Interviewer: A loop glutamine, met by all three heavy-chain CDRs, marks this site on a DUF1425 domain-containing protein from Pasteurellaceae. The binder is an antibody Fv.

Target: MMFKWVPFAIFSLFLTACGNNPQSYITGKSEPIVNIDAAINPYIEINAKSDSLSVKNVSQHPLQMVYKLFWYDKLGVSQSNDIEELGKNWQSLWLNAQEKQNISLVKPTIESENYRIYIKK

Starting design: VH: EVQLVQSGAEVKKPGSSVKVSCKASGGNFRNLEISWVRQAPGQGLEWMGAIIVRKDYANYAQKFQGRVTITADESTSTAYMELSSLRSEDTAVYYCARYDSNSGGGEYWGQGTLVTVSS VL: NFMLTQPHSVSESPGKTVTISCTRSSGSITDDHVQWYQQRPGSAPTTVIYENNKRASGVPDRFSGSIDSSSNSASLTISGLKTEDEADYYCQSYDFDSFVEVFGGGTKLTVL

This is the structural model for those sequences.
């Protein structure tokens, strides 16, 4: 039987090197975590569920923003595959006035269970 | 077809406040962003602020921050602009306007409300 | 915020073509859509051009809008000029960073 504690020790050290808030996500459940920058929060509505993610522009102006998805397994261990490139891998999102877009939830690993999204200008 | 109807002209004394209404008909009021734009006599158009009705969130031009309050009442489909501490230079026609990208027609304007500030 | 600069006035004869410029002071004119409004004396503004080059409903096809990124400007062009085109014209755009609408200073068009 593969020991769970050996992978946890390695991933825990890995998470400490990668994340600024790893404790809040170590024991994560199927509920996604949503972090919206205050500058854009009044202009969007986000609907984040375990199997779907959408963002709507509730303003009458086009919005340019960027987002990141971080994935975790059932034990809260990071499944992200772009550790050193995190700052370089923001995804573009352009929404016309009143437009809603679905964001693809492509799991990086088969163990991926939960995600969090960061979204900003 | 889409209409914005504003309240009538007002005469105000310096130091008082004015509250202009803008009733929207046609379309879904919750989906609107209502802008307020003023025009002093012989002058150009000056943006004051806007409200995103769905979020009950108003954003203001820096010049008016602290003097202007923009609100909306969904039950009556009406937006309001209140300007306080009035001065003679606030004499202007005040317009509400909305942009509806779904209609493909650009911005629609109310008829304007003349506010005269005099002693 | 940026500024939009228009000429104070332009004039041209009936049947001719006039172009009204709208120059953005900082950032790119292509960052946001440009609208054009017509305002006759005593009346509210009405939309002529929206989203850079789209005519509002009921606007004649002799009105056109364009963007020139090299001069960082938008233009309203009116061909076949008629006396009824005599009005004030305003360009308008948005500042995405602050969510503020910015108006040009306006251009008085005289048809001689």
């Amino acid at each position: 039987m593969m020991f769970k504690w050996v992978p946890f020790a390695i991933f825990s050290l890995f998470l400490t090197a990668c994340g600024n808030n790893p404790q809040s996500y170590i024991t994560g459940k199927s509920e996604p975590i949503v972090n919206i920058d205050a500058a854009i929060n009044p202009y969007i509505e986000i609907n984040a569920k375990s199997d779907s993610l959408s963002v709507k522009n509730v303003s009458q102006h086009p919005l340019q923003m960027v987002y990141k998805l971080f994935w975790y397994d059932k034990l809260g261990v990071s499944q992200s595959n772009d550790i050193e490139e995190l700052g370089k891998n923001w995804q573009s999102l352009w929404l016309n006035a009143q437009e809603k877009q679905n964001i693809s939830l492509v799991k990086p690993t088969i163990e991926s269970e939960n995600y969090r999204i960061y979204i900003k200008k | 077809e889409v209409q914005l109807v504003q309240s009538g002209a007002e005469v105000k004394k310096p130091g008082s406040s004015v509250k202009v209404s803008c009733k929207a008909s046609g379309g879904n009021f919750r989906n609107l962003e209502i802008s307020w734009v003023r025009q002093a006599p012989g002058q150009g158009l000056e943006w004051m602020g806007a409200i995103i009705v769905r979020k009950d969130y108003a954003n203001y031009a820096q010049k008016f921050q602290g003097r202007v309050t923009i609100t909306a009442d969904e039950s009556t489909s009406t937006a309001y602009m209140e300007l306080s501490s009035l001065r003679s230079e606030d004499t202007a026609v005040y317009y509400c306007a909305r942009y509806d990208s779904n209609s493909g027609g650009g911005e629609y304007w109310g008829q304007g409300t003349l506010v005269t500030v005099s002693s | 915020n940026f500024m939009l600069t228009q000429p104070h006035s332009v004039s041209e004869s009936p049947g001719k073509t006039v172009t009204i410029s709208c120059t953005r002071s900082s950032g790119s004119i292509t960052d946001d859509h440009v609208q054009w409004y017509q305002q006759r004396p005593g009346s509210a503004p009405t939309t002529v051009i929206y989203e850079n080059n789209k005519r509002a409903s009921g606007v004649p096809d002799r009105f056109s809008g364009s963007i020139d990124s090299s001069s960082n400007s938008a233009s309203l062009t009116i061909s076949g000029l008629k006396t009824e085109d005599e009005a004030d014209y305003y360009c308008q755009s948005y500042d995405f960073d602050s969510f503020v609408e910015v108006f040009g200073g306006g251009t008085k068009l005289t048809v001689l």

How do they fit together?

Designer: Every structure and binding effect here is inferred by computation, not measured. Numbering is sequential along each chain, with HC for heavy and LC for light. That glutamine is target Gln60. HC CDR2 covers target Pro42, Tyr43, Glu45 and Val58, while LC CDR3 reaches target Tyr43, His61 and Lys121. Each variant is compared with the parent, the best design so far.

Interviewer: What does HC p.Glu33His do?

Designer: Predicted binding is reduced. In CDR1, HC Glu33 rests against target Gln60 and hydrogen-bonds to its backbone. The histidine cannot be placed reliably, so loss of that bond is only a plausible explanation.

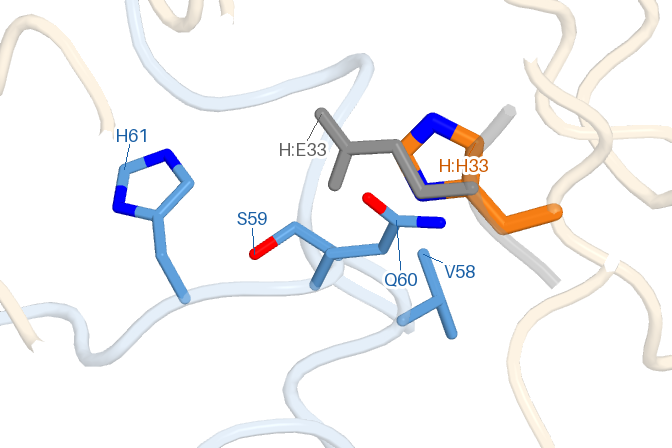
HC p.Glu33His, with the old side chain gray, the new one orange, and target Val58, Ser59, Gln60 and His61 blue. In every panel, a dashed line is a polar contact in that particular model; the description keeps to bonds found in a majority of the models.

Interviewer: And HC p.Glu107Trp, in CDR3?

Designer: It is predicted to strengthen binding and becomes the parent. Neither side chain touches the target consistently. Elsewhere, LC Glu101 gains a hydrogen bond to target His61, and the HC Asn31 backbone loses one to target Gln60. The effect may be indirect; these contacts don't settle it.

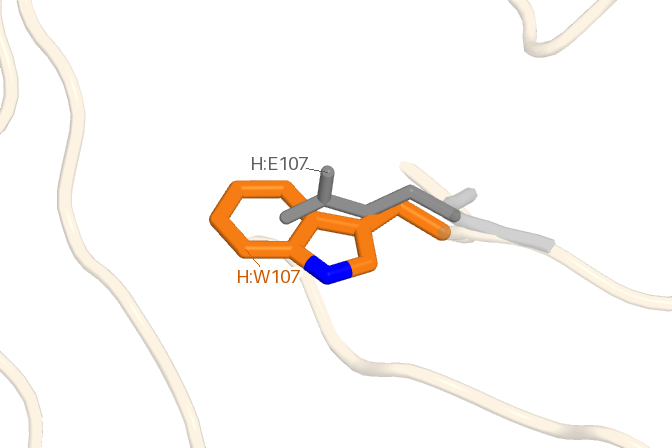
HC p.Glu107Trp, with no target residue near enough to draw.

Interviewer: How does HC p.Lys55Trp fare?

Designer: The calculation strongly disfavors it. HC Lys55, in CDR2, lies against target Pro42 and Val58 and hydrogen-bonds to the backbone of target Asn41 and Ile44. Tryptophan's position is uncertain, but a rigid ring probably cannot replace a flexible chain whose amine can serve two carbonyls.

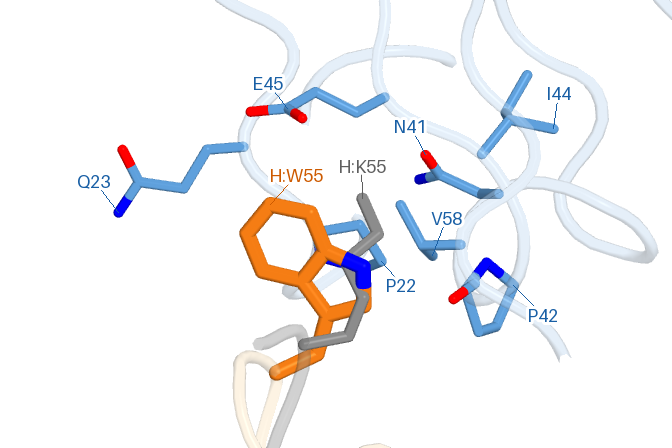
HC p.Lys55Trp with target residues including Asn41, Pro42, Ile44 and Val58.

Interviewer: Next door, what about HC p.Arg54Ile?

Designer: Predicted binding is essentially unchanged, so the parent stays. HC Arg54 contacts target Val58 and forms a salt bridge with target Glu45. Isoleucine keeps only the valine contact, which suggests a hydrophobic side chain can manage here without the charge pair.

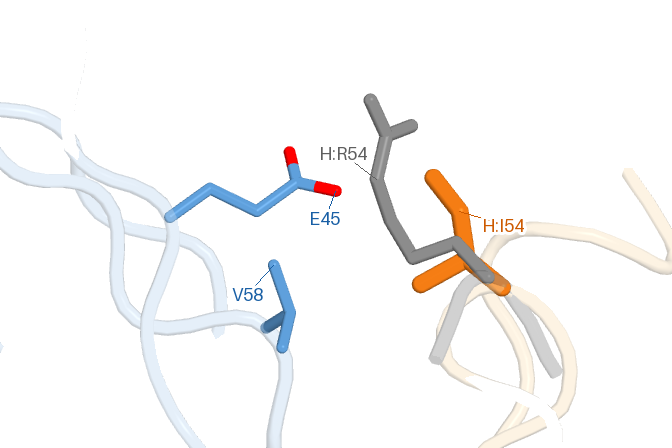
HC p.Arg54Ile beside target Glu45 and Val58.

Interviewer: And HC p.Arg54Asn?

Designer: That variant is expected to be a much weaker binder. Asparagine gives up the salt bridge and only grazes target Glu45 and Val58. Since isoleucine also lacks the bridge, the likelier problem is losing nonpolar contact with the valine as well.

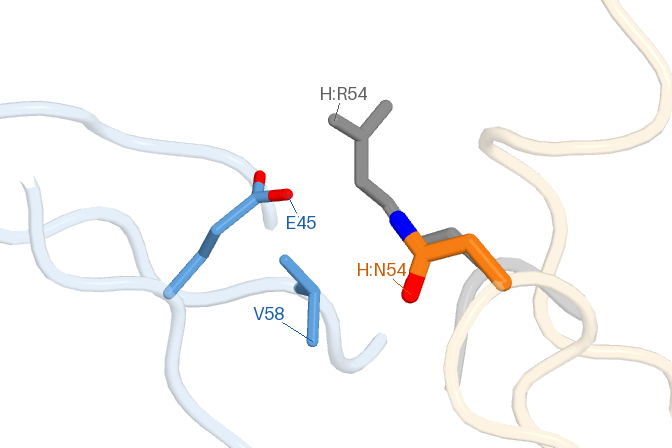
HC p.Arg54Asn beside target Glu45 and Val58.

Interviewer: What happens with HC p.Gly105Asp?

Designer: Predicted binding stays about level, and the mutation is not kept. This CDR3 position makes no lasting target contact with either residue. The HC Asn31 backbone regains its bond to target Gln60, without evident benefit.

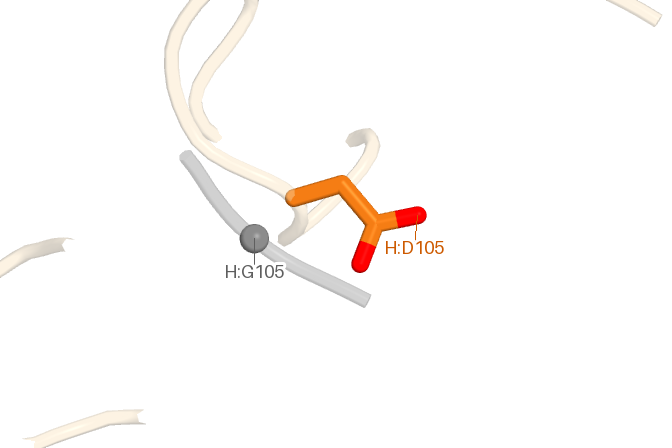
HC p.Gly105Asp, with no target residue within drawing range.

Interviewer: On the light chain, what does LC p.Phe96Ser do?

Designer: Predicted binding is improved, and this becomes the parent, retaining HC Trp107. Beforehand, LC Phe96 in CDR3 leans on target Leu63, Gln64 and Lys121. Serine instead hydrogen-bonds through its backbone to that lysine, while LC Asp97 loses its own backbone bond there. The bond from HC Asn31 to target Gln60 also returns. Perhaps a small residue lets the loop settle more comfortably.

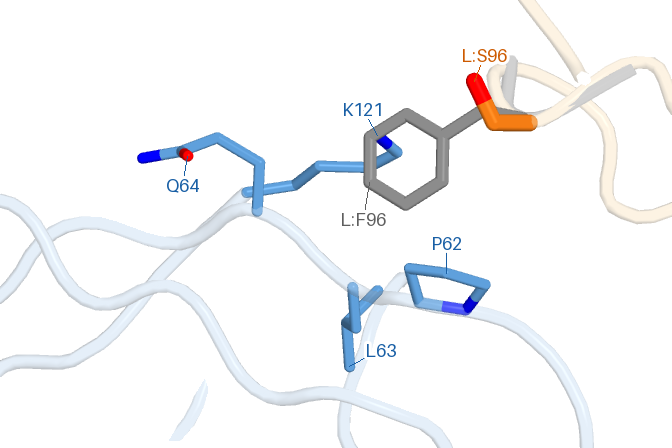
LC p.Phe96Ser with target Pro62, Leu63, Gln64 and Lys121.

Interviewer: How about HC p.Glu33Leu?

Designer: It is expected to hurt badly. Leucine still touches target Gln60 but cannot hydrogen-bond to its backbone. HC Asn31 also loses its bond to that glutamine, and HC Ile52 its contact with target Ser59. Together with the histidine result, this suggests the spot needs a well-placed acceptor such as glutamate's carboxylate.

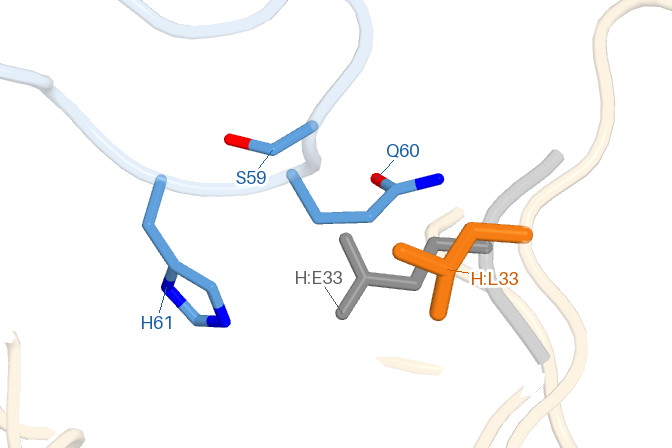
HC p.Glu33Leu with target Ser59, Gln60 and His61.

Interviewer: What does HC p.Arg54Ile do in the current parent?

Designer: Again predicted binding hardly moves, and arginine stays. Isoleucine holds on to target Val58 and drops the salt bridge to target Glu45. It also removes a positive charge near target Lys56, so lost attraction and relieved repulsion may partly cancel.

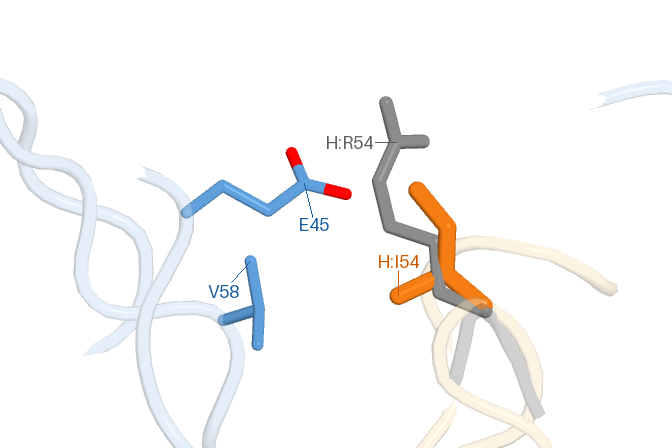
HC p.Arg54Ile near target Glu45 and Val58, with the old binder laid onto the new pose.

Interviewer: Further along CDR2, what about HC p.Tyr57Ile?

Designer: It is predicted to weaken binding. The parent's tyrosine spans target Pro42 and Tyr43, whereas isoleucine reaches only the proline. A new hydrogen bond from HC Asn59 to target Tyr43 apparently fails to compensate.

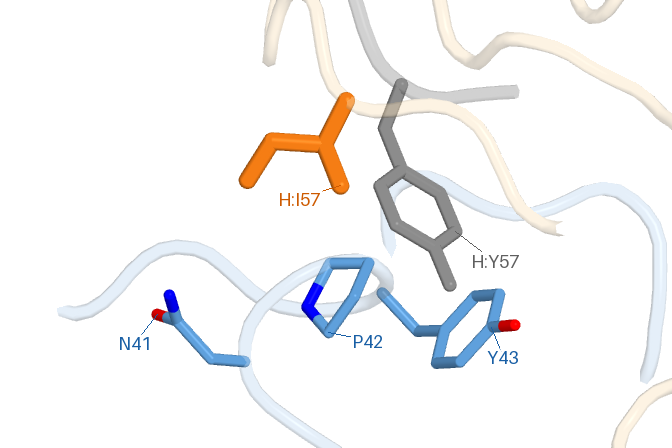
HC p.Tyr57Ile with target Asn41, Pro42 and Tyr43.

Interviewer: And LC p.Tyr94Met, in CDR3?

Designer: The calculation disfavors it. Both residues contact target His61. LC Asp32 gains a hydrogen bond to that histidine and LC His33 meets target Pro62, while HC Asn31 loses its bond to target Gln60. A flat ring may suit the histidine better than a flexible chain does.

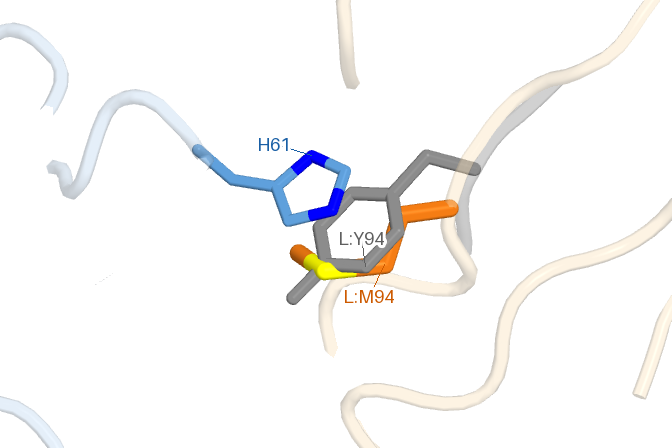
LC p.Tyr94Met beside target His61.

Interviewer: Where does HC p.Tyr57Asn land?

Designer: It is expected to be a weaker binder. Like isoleucine, asparagine keeps target Pro42 and loses target Tyr43. With polar and nonpolar replacements sharing that loss, the ring's reach seems to be what matters.

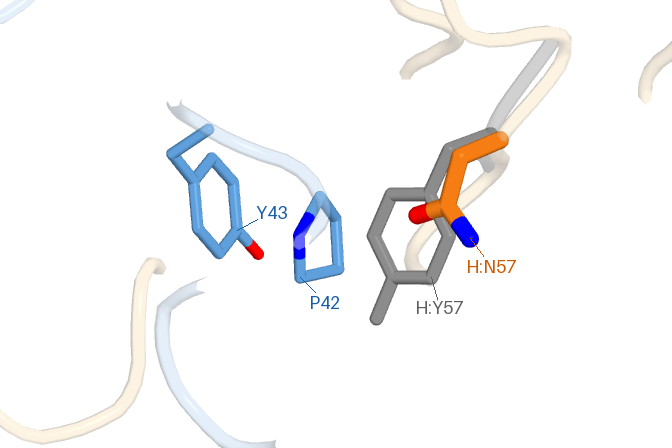
HC p.Tyr57Asn with target Pro42 and Tyr43.

Interviewer: What comes of LC p.Phe99Leu?

Designer: Predicted binding is reduced. LC Phe99, in CDR3, sits against target Tyr43, Leu63 and Lys121, and leucine retains only the tyrosine. It is still hydrophobic, but probably too small to bridge the patch.

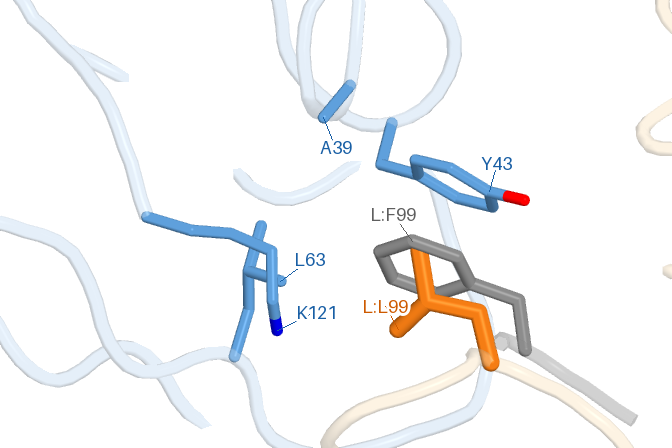
LC p.Phe99Leu with target Ala39, Tyr43, Leu63 and Lys121.

Interviewer: And LC p.Tyr94Ile?

Designer: It is predicted to weaken binding sharply. Isoleucine touches target His61, as tyrosine does, so the contacts don't explain the drop. Like methionine it lacks a ring, and its branching near the backbone might add a further cost.

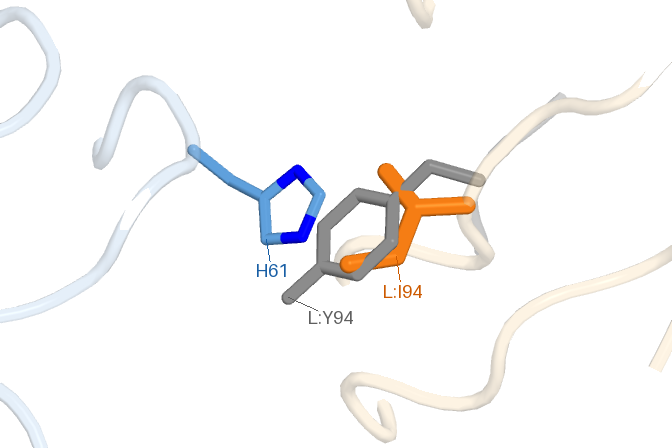
LC p.Tyr94Ile beside target His61.

Interviewer: Which design ranks highest overall?

Designer: The one carrying HC p.Glu107Trp and LC p.Phe96Ser. Its predicted binding is greatly improved over the start, and its interface is modelled with moderate confidence.

Final design: VH: EVQLVQSGAEVKKPGSSVKVSCKASGGNFRNLEISWVRQAPGQGLEWMGAIIVRKDYANYAQKFQGRVTITADESTSTAYMELSSLRSEDTAVYYCARYDSNSGGGWYWGQGTLVTVSS VL: NFMLTQPHSVSESPGKTVTISCTRSSGSITDDHVQWYQQRPGSAPTTVIYENNKRASGVPDRFSGSIDSSSNSASLTISGLKTEDEADYYCQSYDSDSFVEVFGGGTKLTVL

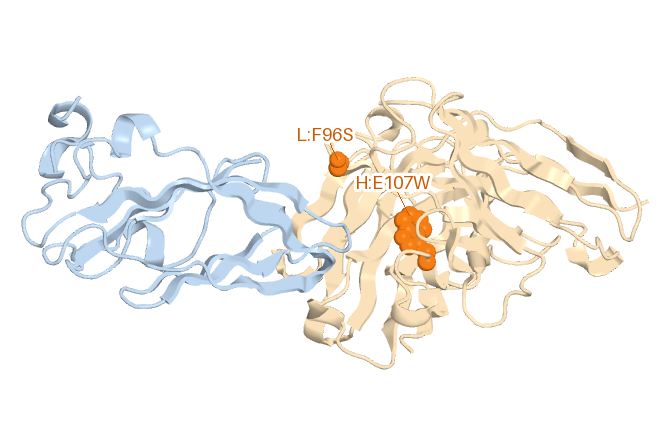
The final complex, with the target pale blue, the binder pale orange, and HC Trp107 and LC Ser96 as orange spheres.

Interviewer: So what does this target want from a binder?

Designer: The predictions favor polar side chains that reach its backbone: HC Glu33 for target Gln60, and HC Lys55 for target Asn41 and Ile44. Around these they favor aromatic rings, with HC Tyr57 over target Pro42 and Tyr43, LC Tyr94 against target His61, and LC Phe99 across target Tyr43, Leu63 and Lys121. HC position 54 appears to need contact with target Val58, from either arginine or isoleucine. Serine is preferred to phenylalanine at LC 96, and tryptophan to glutamate at HC 107, for less certain reasons. The calculations advise against histidine or leucine at HC 33, asparagine at HC 54, tryptophan at HC 55, and trading those three interface rings for smaller side chains.